Client: The target is a universal stress protein from Lactobacillaceae: MQVYENILAPVDGSKATEAVLDTAIQVAKRNETRLDILNVLEINQFADGYGGAVSGDVIYKMVDDIESQLREYQKKAQDAGVKDVEIHVRFGNPKTVISNEFPRDHKNGLIVIGTTGMNAVERLVVGSVTSYVTRSAVSDVLIVK

The starting minibinder is: MEEYFEEMKRRIERIDSSEEANRLQFELLREAHKRKGKLTDEQRARFSALIREIFRVIARLDA

In silico complex, binder last:
Amino acid sequence: MQVYENILAPVDGSKATEAVLDTAIQVAKRNETRLDILNVLEINQFADGYGGAVSGDVIYKMVDDIESQLREYQKKAQDAGVKDVEIHVRFGNPKTVISNEFPRDHKNGLIVIGTTGMNAVERLVVGSVTSYVTRSAVSDVLIVK
Amino acid sequence: MEEYFEEMKRRIERIDSSEEANRLQFELLREAHKRKGKLTDEQRARFSALIREIFRVIARLDA
């Protein structure tokens, strides 16, 4: 039986968030291990060279709102019985942060990540972040549909 | 304020990980927010420049 330590659940506030969180909670409970809930803020619009003169106060408020939402997820996980739940906000590239940088620093053995879904004209479409993480992470990846 | 800005510049120059860069960015954002409405135009521009510099460091480290 595979035993995982330190479950990583990247969330973005989309409709997929609930399914990702619910699955991550179940796995963290079963393995009696830490759950890390992570939101990655893409930095493209903040970096110089795009004319991005976004004020620090606007960025601060955006982070504050995201942290409040993550605290609600944290409480849900704690109420469900996960004793060690941490929330994280990171600026960076979601592909590299989720697949490498965060798990390297936090020793996540499993990444629980959502897919973008399926449409009636095409086969199931996996988002670019999920595709990259599945291919590139050294951690095991559990994709939630 | 000049001492604060100079110290931050030195800390930015020493960043060697994405996690450190993020920690410093959140510290800087919090400080700028606490001083909202109390900054001169020049001080506001200096905060913005430091915030952008840290984002550039993060982008480089994430490459």
């Amino acid at each position: 039986m595979q035993v995982y330590e330190n479950i990583l659940a990247p969330v973005d506030g989309s409709k997929a968030t609930e399914a990702v969180l619910d699955t991550a909670i179940q796995v963290a409970k079963r393995n009696e291990t830490r759950l890390d809930i992570l939101n990655v803020l893409e930095i493209n619009q903040f970096a110089d060279g795009y004319g991005g003169a976004v004020s620090g106060d606007v960025i601060y408020k955006m982070v504050d709102d995201i942290e409040s939402q993550l605290r609600e997820y944290q409480k849900k996980a704690q109420d469900a019985g996960v004793k060690d739940v941490e929330i994280h906000v990171r600026f960076g590239n979601p592909k590299t942060v989720i697949s490498n940088e965060f798990p390297r620093d936090h020793k996540n053995g499993l990444i629980v990540i959502g897919t973008t879904g399926m449409n009636a004209v095409e086969r199931l479409v996996v988002g670019s972040v999920t595709s990259y993480v599945t291919r590139s992470a050294v951690s095991d990846v559990l994709i939630v549909k | 304020m000049e001492e604060y800005f100079e110290e931050m510049k030195r800390r930015i120059e020493r960043i060697d990980s994405s996690e450190e860069a993020n920690r410093l960015q959140f510290e800087l954002l919090r400080e700028a927010h606490k001083r909202k409405g109390k900054l001169t135009d020049e001080q506001r521009a200096r905060f913005s420049a430091l915030i952008r510099e840290i984002f550039r460091v993060i982008a480089r480290l994430d490459a």

Where does it sit?

Consultant: Its second and third helices cover the target's Phe91 and neighbouring Ile43, Phe46, Ile59 and Val63, a greasy patch edged by charged residues. Every structure and binding outcome here is computed, not measured.

Client: What's the predicted outcome of F26Y+F55V+D62E?

Consultant: A large reduction, with no reliable placement on the target. The binder's Phe55 covers the target's Ile43, Phe46, Ile59 and Phe91. Valine may be too short for that, but three swaps share the blame.

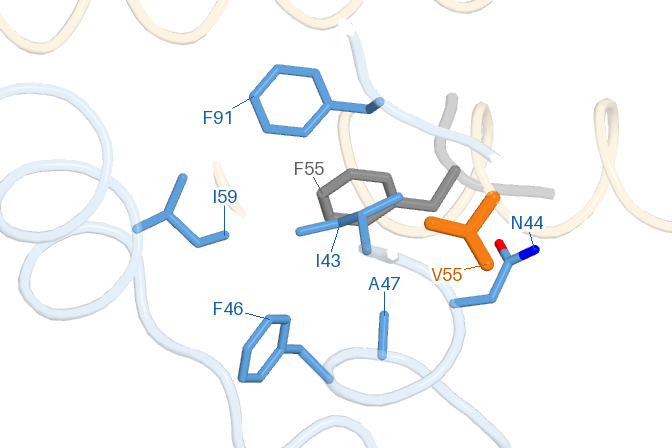
F55V near the target's Ile43, Phe46 and Phe91, with the old side chain gray, the new one orange and target residues blue. Each close-up shows one of several predicted models, with close polar atoms joined by dashes; some don't hold up in repeat predictions, and the text doesn't count them.

Client: Characterise the outcome of A32M+F55L+D62E.

Consultant: Improved predicted binding, making this the current lead. Met32 reaches the target's Gly56, where alanine makes no steady contact. Leu55 keeps hold of the target's Phe46 and Phe91. The longer Glu62 retains the hydrogen bond to the target's Asn93 backbone and adds packing on Gly92. Their separate contributions are unknown.

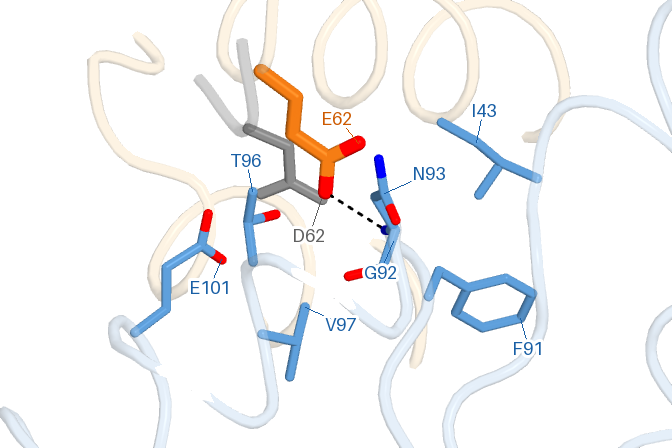
D62E beside the target's Gly92, Asn93 and Glu101.

Client: How does N22V affect affinity?

Consultant: Predicted affinity falls sharply, and the binder finds no dependable position. Its Asn22 hydrogen-bonds to the target's Phe91 backbone, which a valine side chain cannot do.

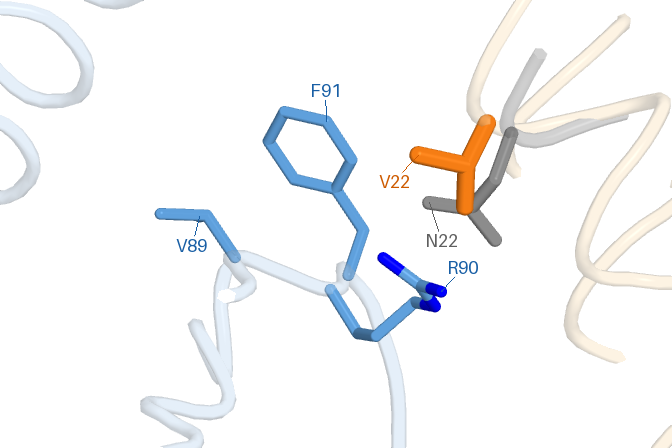
N22V beside the target's Arg90 and Phe91.

Client: True or false: N22F+H33Q+R52F binds less tightly than the current lead.

Consultant: True, far less in the prediction, with no trustworthy pose. Neither phenylalanine can replace the hydrogen bonds from Asn22 and Arg52 to the target's backbone. His33, which rests on the target's Tyr60, changes too.

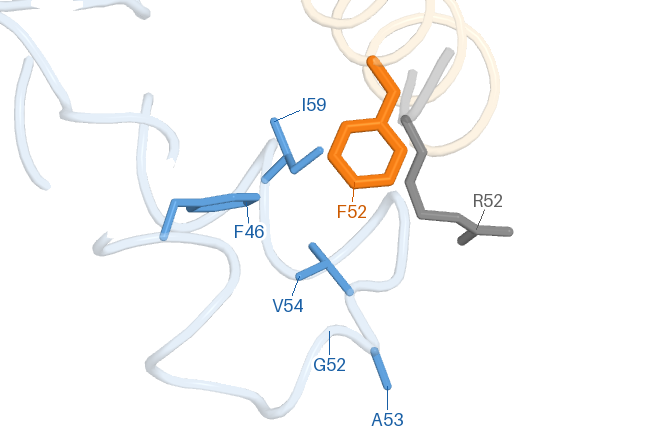
R52F near the target's Gly52, Ala53 and Val54.

Client: Would S18D+I51Y+R52E make a stronger or weaker binder?

Consultant: Much weaker, as modelled, with placement uncertain. Glutamate cannot donate Arg52's hydrogen bonds to the target's Gly52 and Val54. Asp18 might also repel the target's Glu101, and Tyr51 might crowd its Ile59.

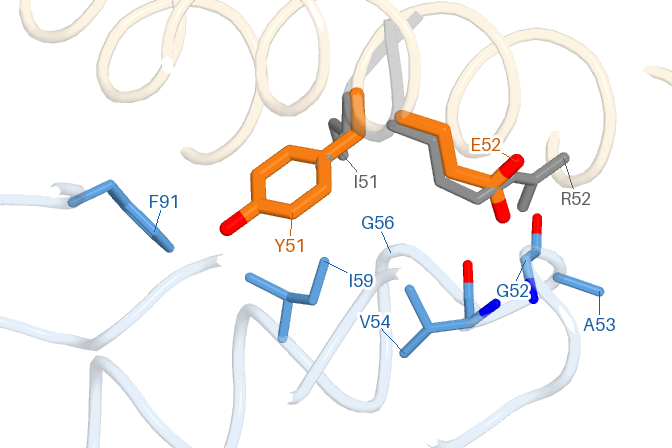
R52E+I51Y overlaid on the earlier design's pose, near the target's Gly52, Val54 and Ile59.

Client: Claim: S18N+S48F+R52T beats the current lead. Agree?

Consultant: Disagree; it is predicted to bind far worse. Phe48 loses serine's hydrogen bond to the target's Gly56 backbone, and Thr52 loses touch with the neighbouring loop. Asn18 gains a bond to the target's Phe91 backbone, apparently too little compensation.

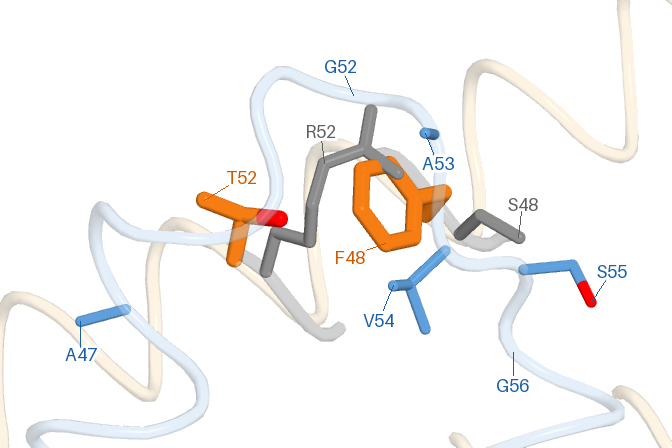
S48F+R52T along the target's Ala53, Val54, Ser55 and Gly56.

Client: What comes of R52H?

Consultant: A predicted improvement, and it becomes the current lead. His52 gives up the bond to the target's Gly52, keeps the one to Val54 and adds packing on Phe46. A compact ring that both packs and hydrogen-bonds seems to suit this spot.

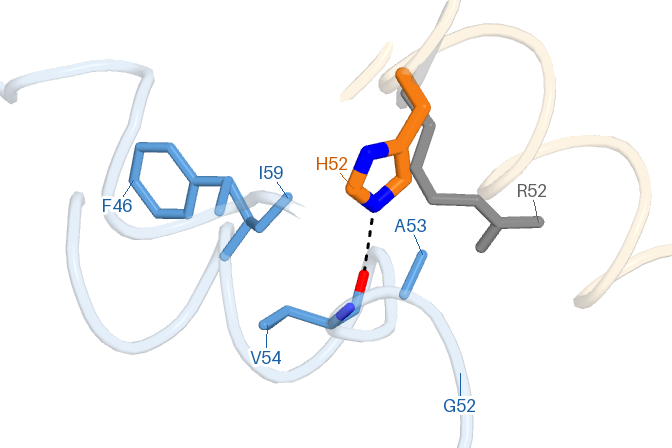
R52H beside the target's Phe46, Ala53 and Val54.

Client: How would you characterise E19Q+N22L+M32Y?

Consultant: Severely impaired predicted binding, without a credible pose. Gln19 lacks the charge for a salt bridge with the target's Arg90, Leu22 cannot make asparagine's hydrogen bond, and Tyr32 brings bulk near the target's Gly56. Any could contribute.

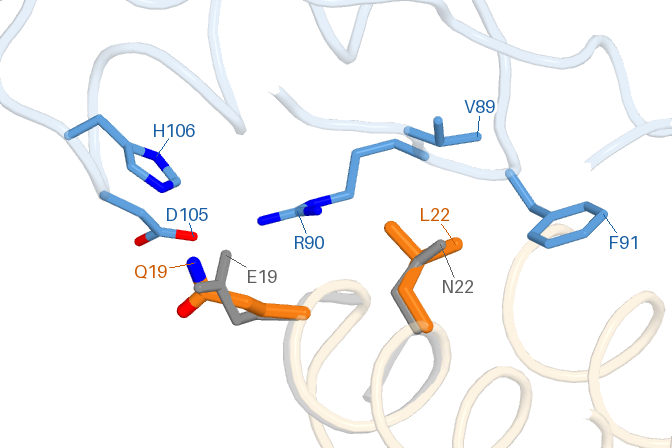
N22L+E19Q overlaid on the earlier design's pose, near the target's Arg90, Phe91 and Asp105.

Client: Evaluate the effect of A59G.

Consultant: No discernible effect on predicted affinity, so alanine stays. Either residue only grazes the target's Ile43.

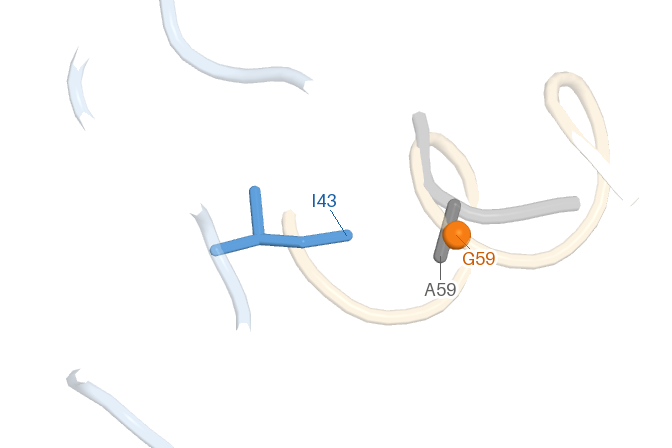
A59G near the target's Ile43.

Client: True or false: N22K weakens binding.

Consultant: True, greatly, in the prediction, and no convincing pose emerges. Lysine can donate hydrogen bonds, but it is long and brings positive charge near the target's Arg90. Polarity alone seems unable to replace asparagine's fit.

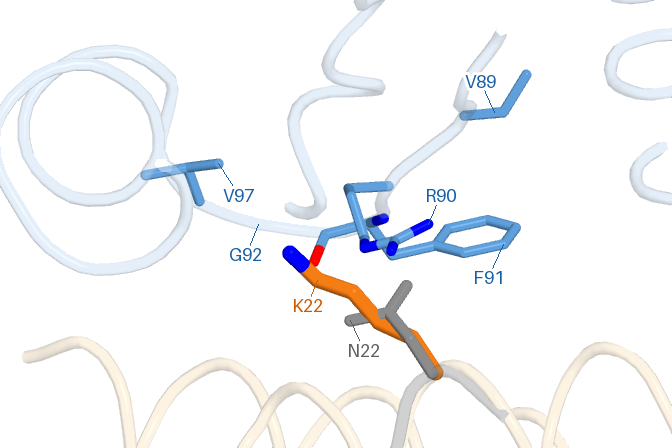
N22K overlaid on the earlier design's pose, near the target's Arg90 and Phe91.

Client: Stronger or weaker with L29I+I58L+E62L?

Consultant: Much weaker, by prediction. Ile29 trades the target's Ile59 for Val63, Leu58 loses its Phe91, and Leu62 cannot bond to its Asn93 backbone. Shape may matter even between leucine and isoleucine, though no swap is isolated.

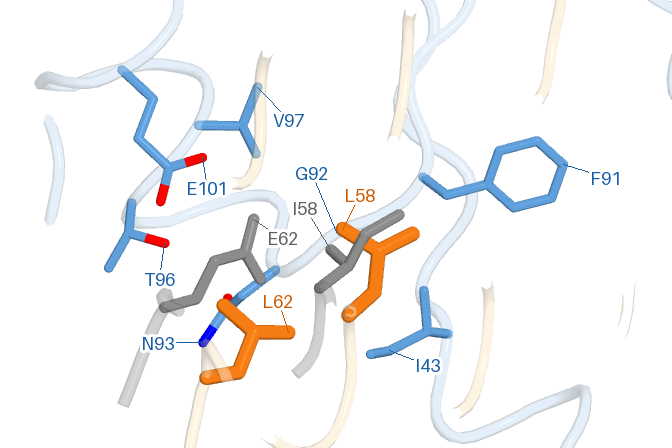
E62L+I58L near the target's Ile43, Phe91 and Asn93.

Client: Claim: M8Q+F26L+S48N is a better binder. Agree?

Consultant: Agree, it is predicted to bind better and becomes the current lead. Leu26 keeps the target's Val63 but releases Val89 and Phe91, while the binder's Arg30 gains a salt bridge with the target's Glu67. Asn48 preserves the bond to the target's Gly56, and Gln8 makes no steady contact. The smaller leucine may let the helix settle differently.

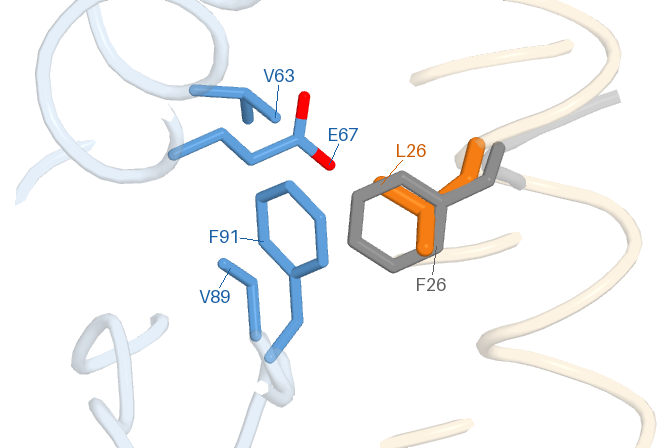
F26L near the target's Val63, Glu67, Val89 and Phe91.

Client: What's the outcome of N22I?

Consultant: A large predicted reduction. Ile22 still touches the target's Arg90 but loses both packing and hydrogen bonding with Phe91, and the binder's Leu29 slips off that ring too. Asparagine appears to hold this helix in register.

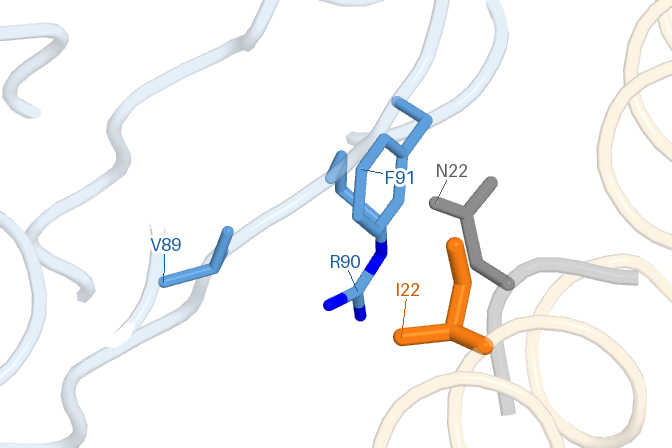
N22I beside the target's Arg90 and Phe91.

Client: Characterise E19D+L29F+M32Q.

Consultant: Badly impaired predicted binding, with the pose unresolved. Leu29 nestles among the target's Gly56, Ile59, Tyr60 and Phe91, where phenylalanine may not fit. Asp19 also shortens the reach toward the target's Arg90, and Gln32 replaces a greasy side chain with a polar one.

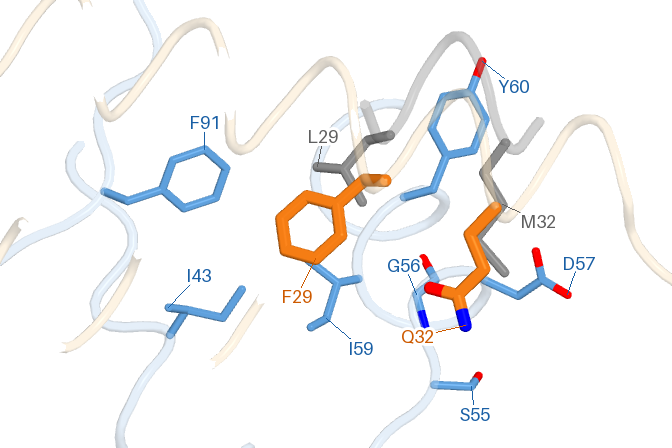
L29F+M32Q near the target's Gly56, Ile59, Tyr60 and Phe91.

Client: What does G37D+H52Q+E62Q do to affinity?

Consultant: Nothing discernible in the prediction, so the current lead stands. Gln52 and Gln62 keep the bonds to the target's Val54 and Asn93 backbones, which may explain the tolerance. Gln62 also replaces a like-charge encounter with a hydrogen bond to the target's Glu101, without net gain. Asp37 has no steady partner.

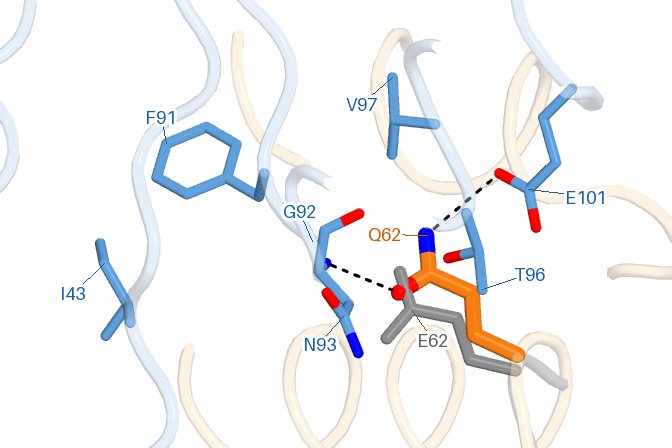
E62Q beside the target's Gly92, Asn93 and Glu101.

Client: True or false: on this lead, A59G binds less tightly.

Consultant: False; predicted binding is roughly equal, and alanine is retained. Again, the position only brushes the target's Ile43.

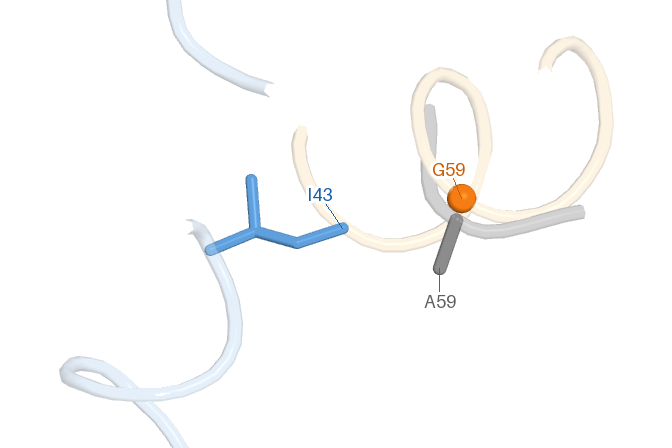
A59G beside the target's Ile43.

Client: Would you call R44M+N48S+I58M stronger or weaker?

Consultant: Weaker, as computed. Met44 forfeits arginine's salt bridge with the target's Asp57, although the binder's Lys36 picks one up. Ser48 and Met58 keep their predecessors' partners, while Leu29 loses the target's Gly56. The contacts don't single out a cause.

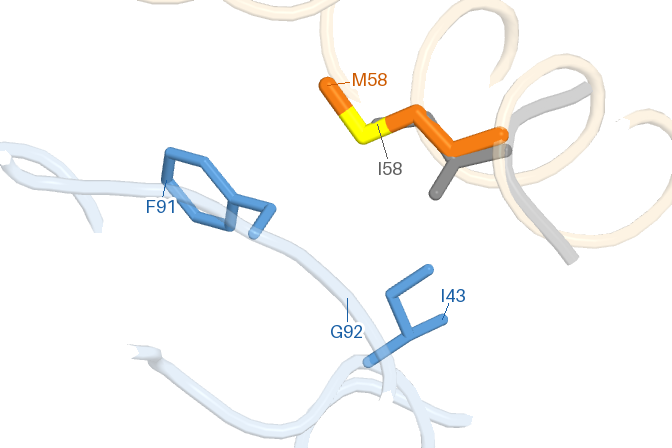
I58M near the target's Ile43 and Phe91.

Client: Claim: N22F+L29A+H52F improves on the current lead. Agree?

Consultant: Disagree; predicted binding is far worse. Phe22 packs on the target's Val89 and Phe91 but loses the backbone bond, Ala29 falls short of Phe91, and Phe52 loses the target's loop. The binder's Leu55 also lets go of Ile43 and Phe91 on the target, suggesting a wider loosening.

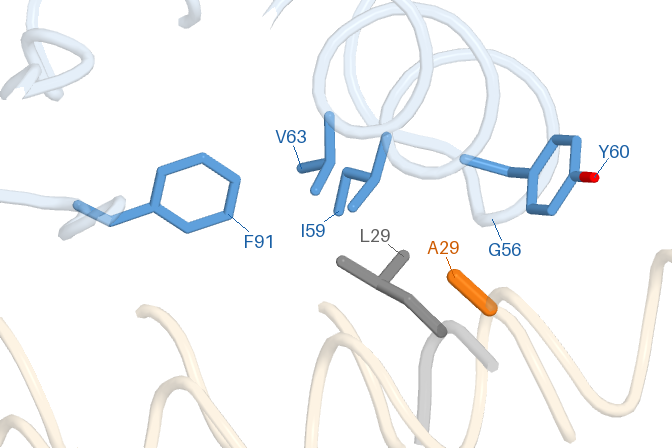
L29A near the target's Gly56, Ile59, Tyr60 and Phe91.

Client: Which design is best overall?

Consultant: The mutant carrying M8Q+F26L+A32M+S48N+R52H+F55L+D62E. It is predicted to bind far better than the start, with a confidently modelled interface: MEEYFEEQKRRIERIDSSEEANRLQLELLREMHKRKGKLTDEQRARFNALIHEILRVIARLEA

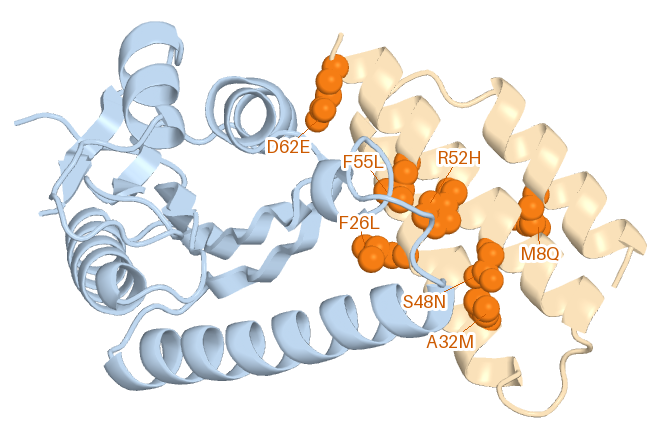
The final complex, with the target pale blue, the binder pale orange and side chains that differ from the start as orange spheres.

Client: So what does this target want?

Consultant: The predictions favor a greasy centre ringed by hydrogen bonds to the target's backbone. The binder's Leu29, Leu55 and Ile58 cover the target's Phe91 and its hydrophobic neighbours, with Leu26 on Val63 and Met32 on Gly56.

The clearest preference is for binder Asn22, bonded to the target's Phe91 backbone. Binder position 52 suits histidine or glutamine, bonding to the target's Val54; position 48, asparagine or serine, to Gly56; and position 62, glutamate or glutamine, to Asn93. At the rim, the binder's Glu19, Arg30 and Arg44 pair with the target's Arg90, Glu67 and Asp57, though none is tested alone.

Avoid hydrophobic residues or lysine at binder position 22. Be wary of removing the other backbone bonds or reshaping Leu29, although that evidence comes from combined swaps.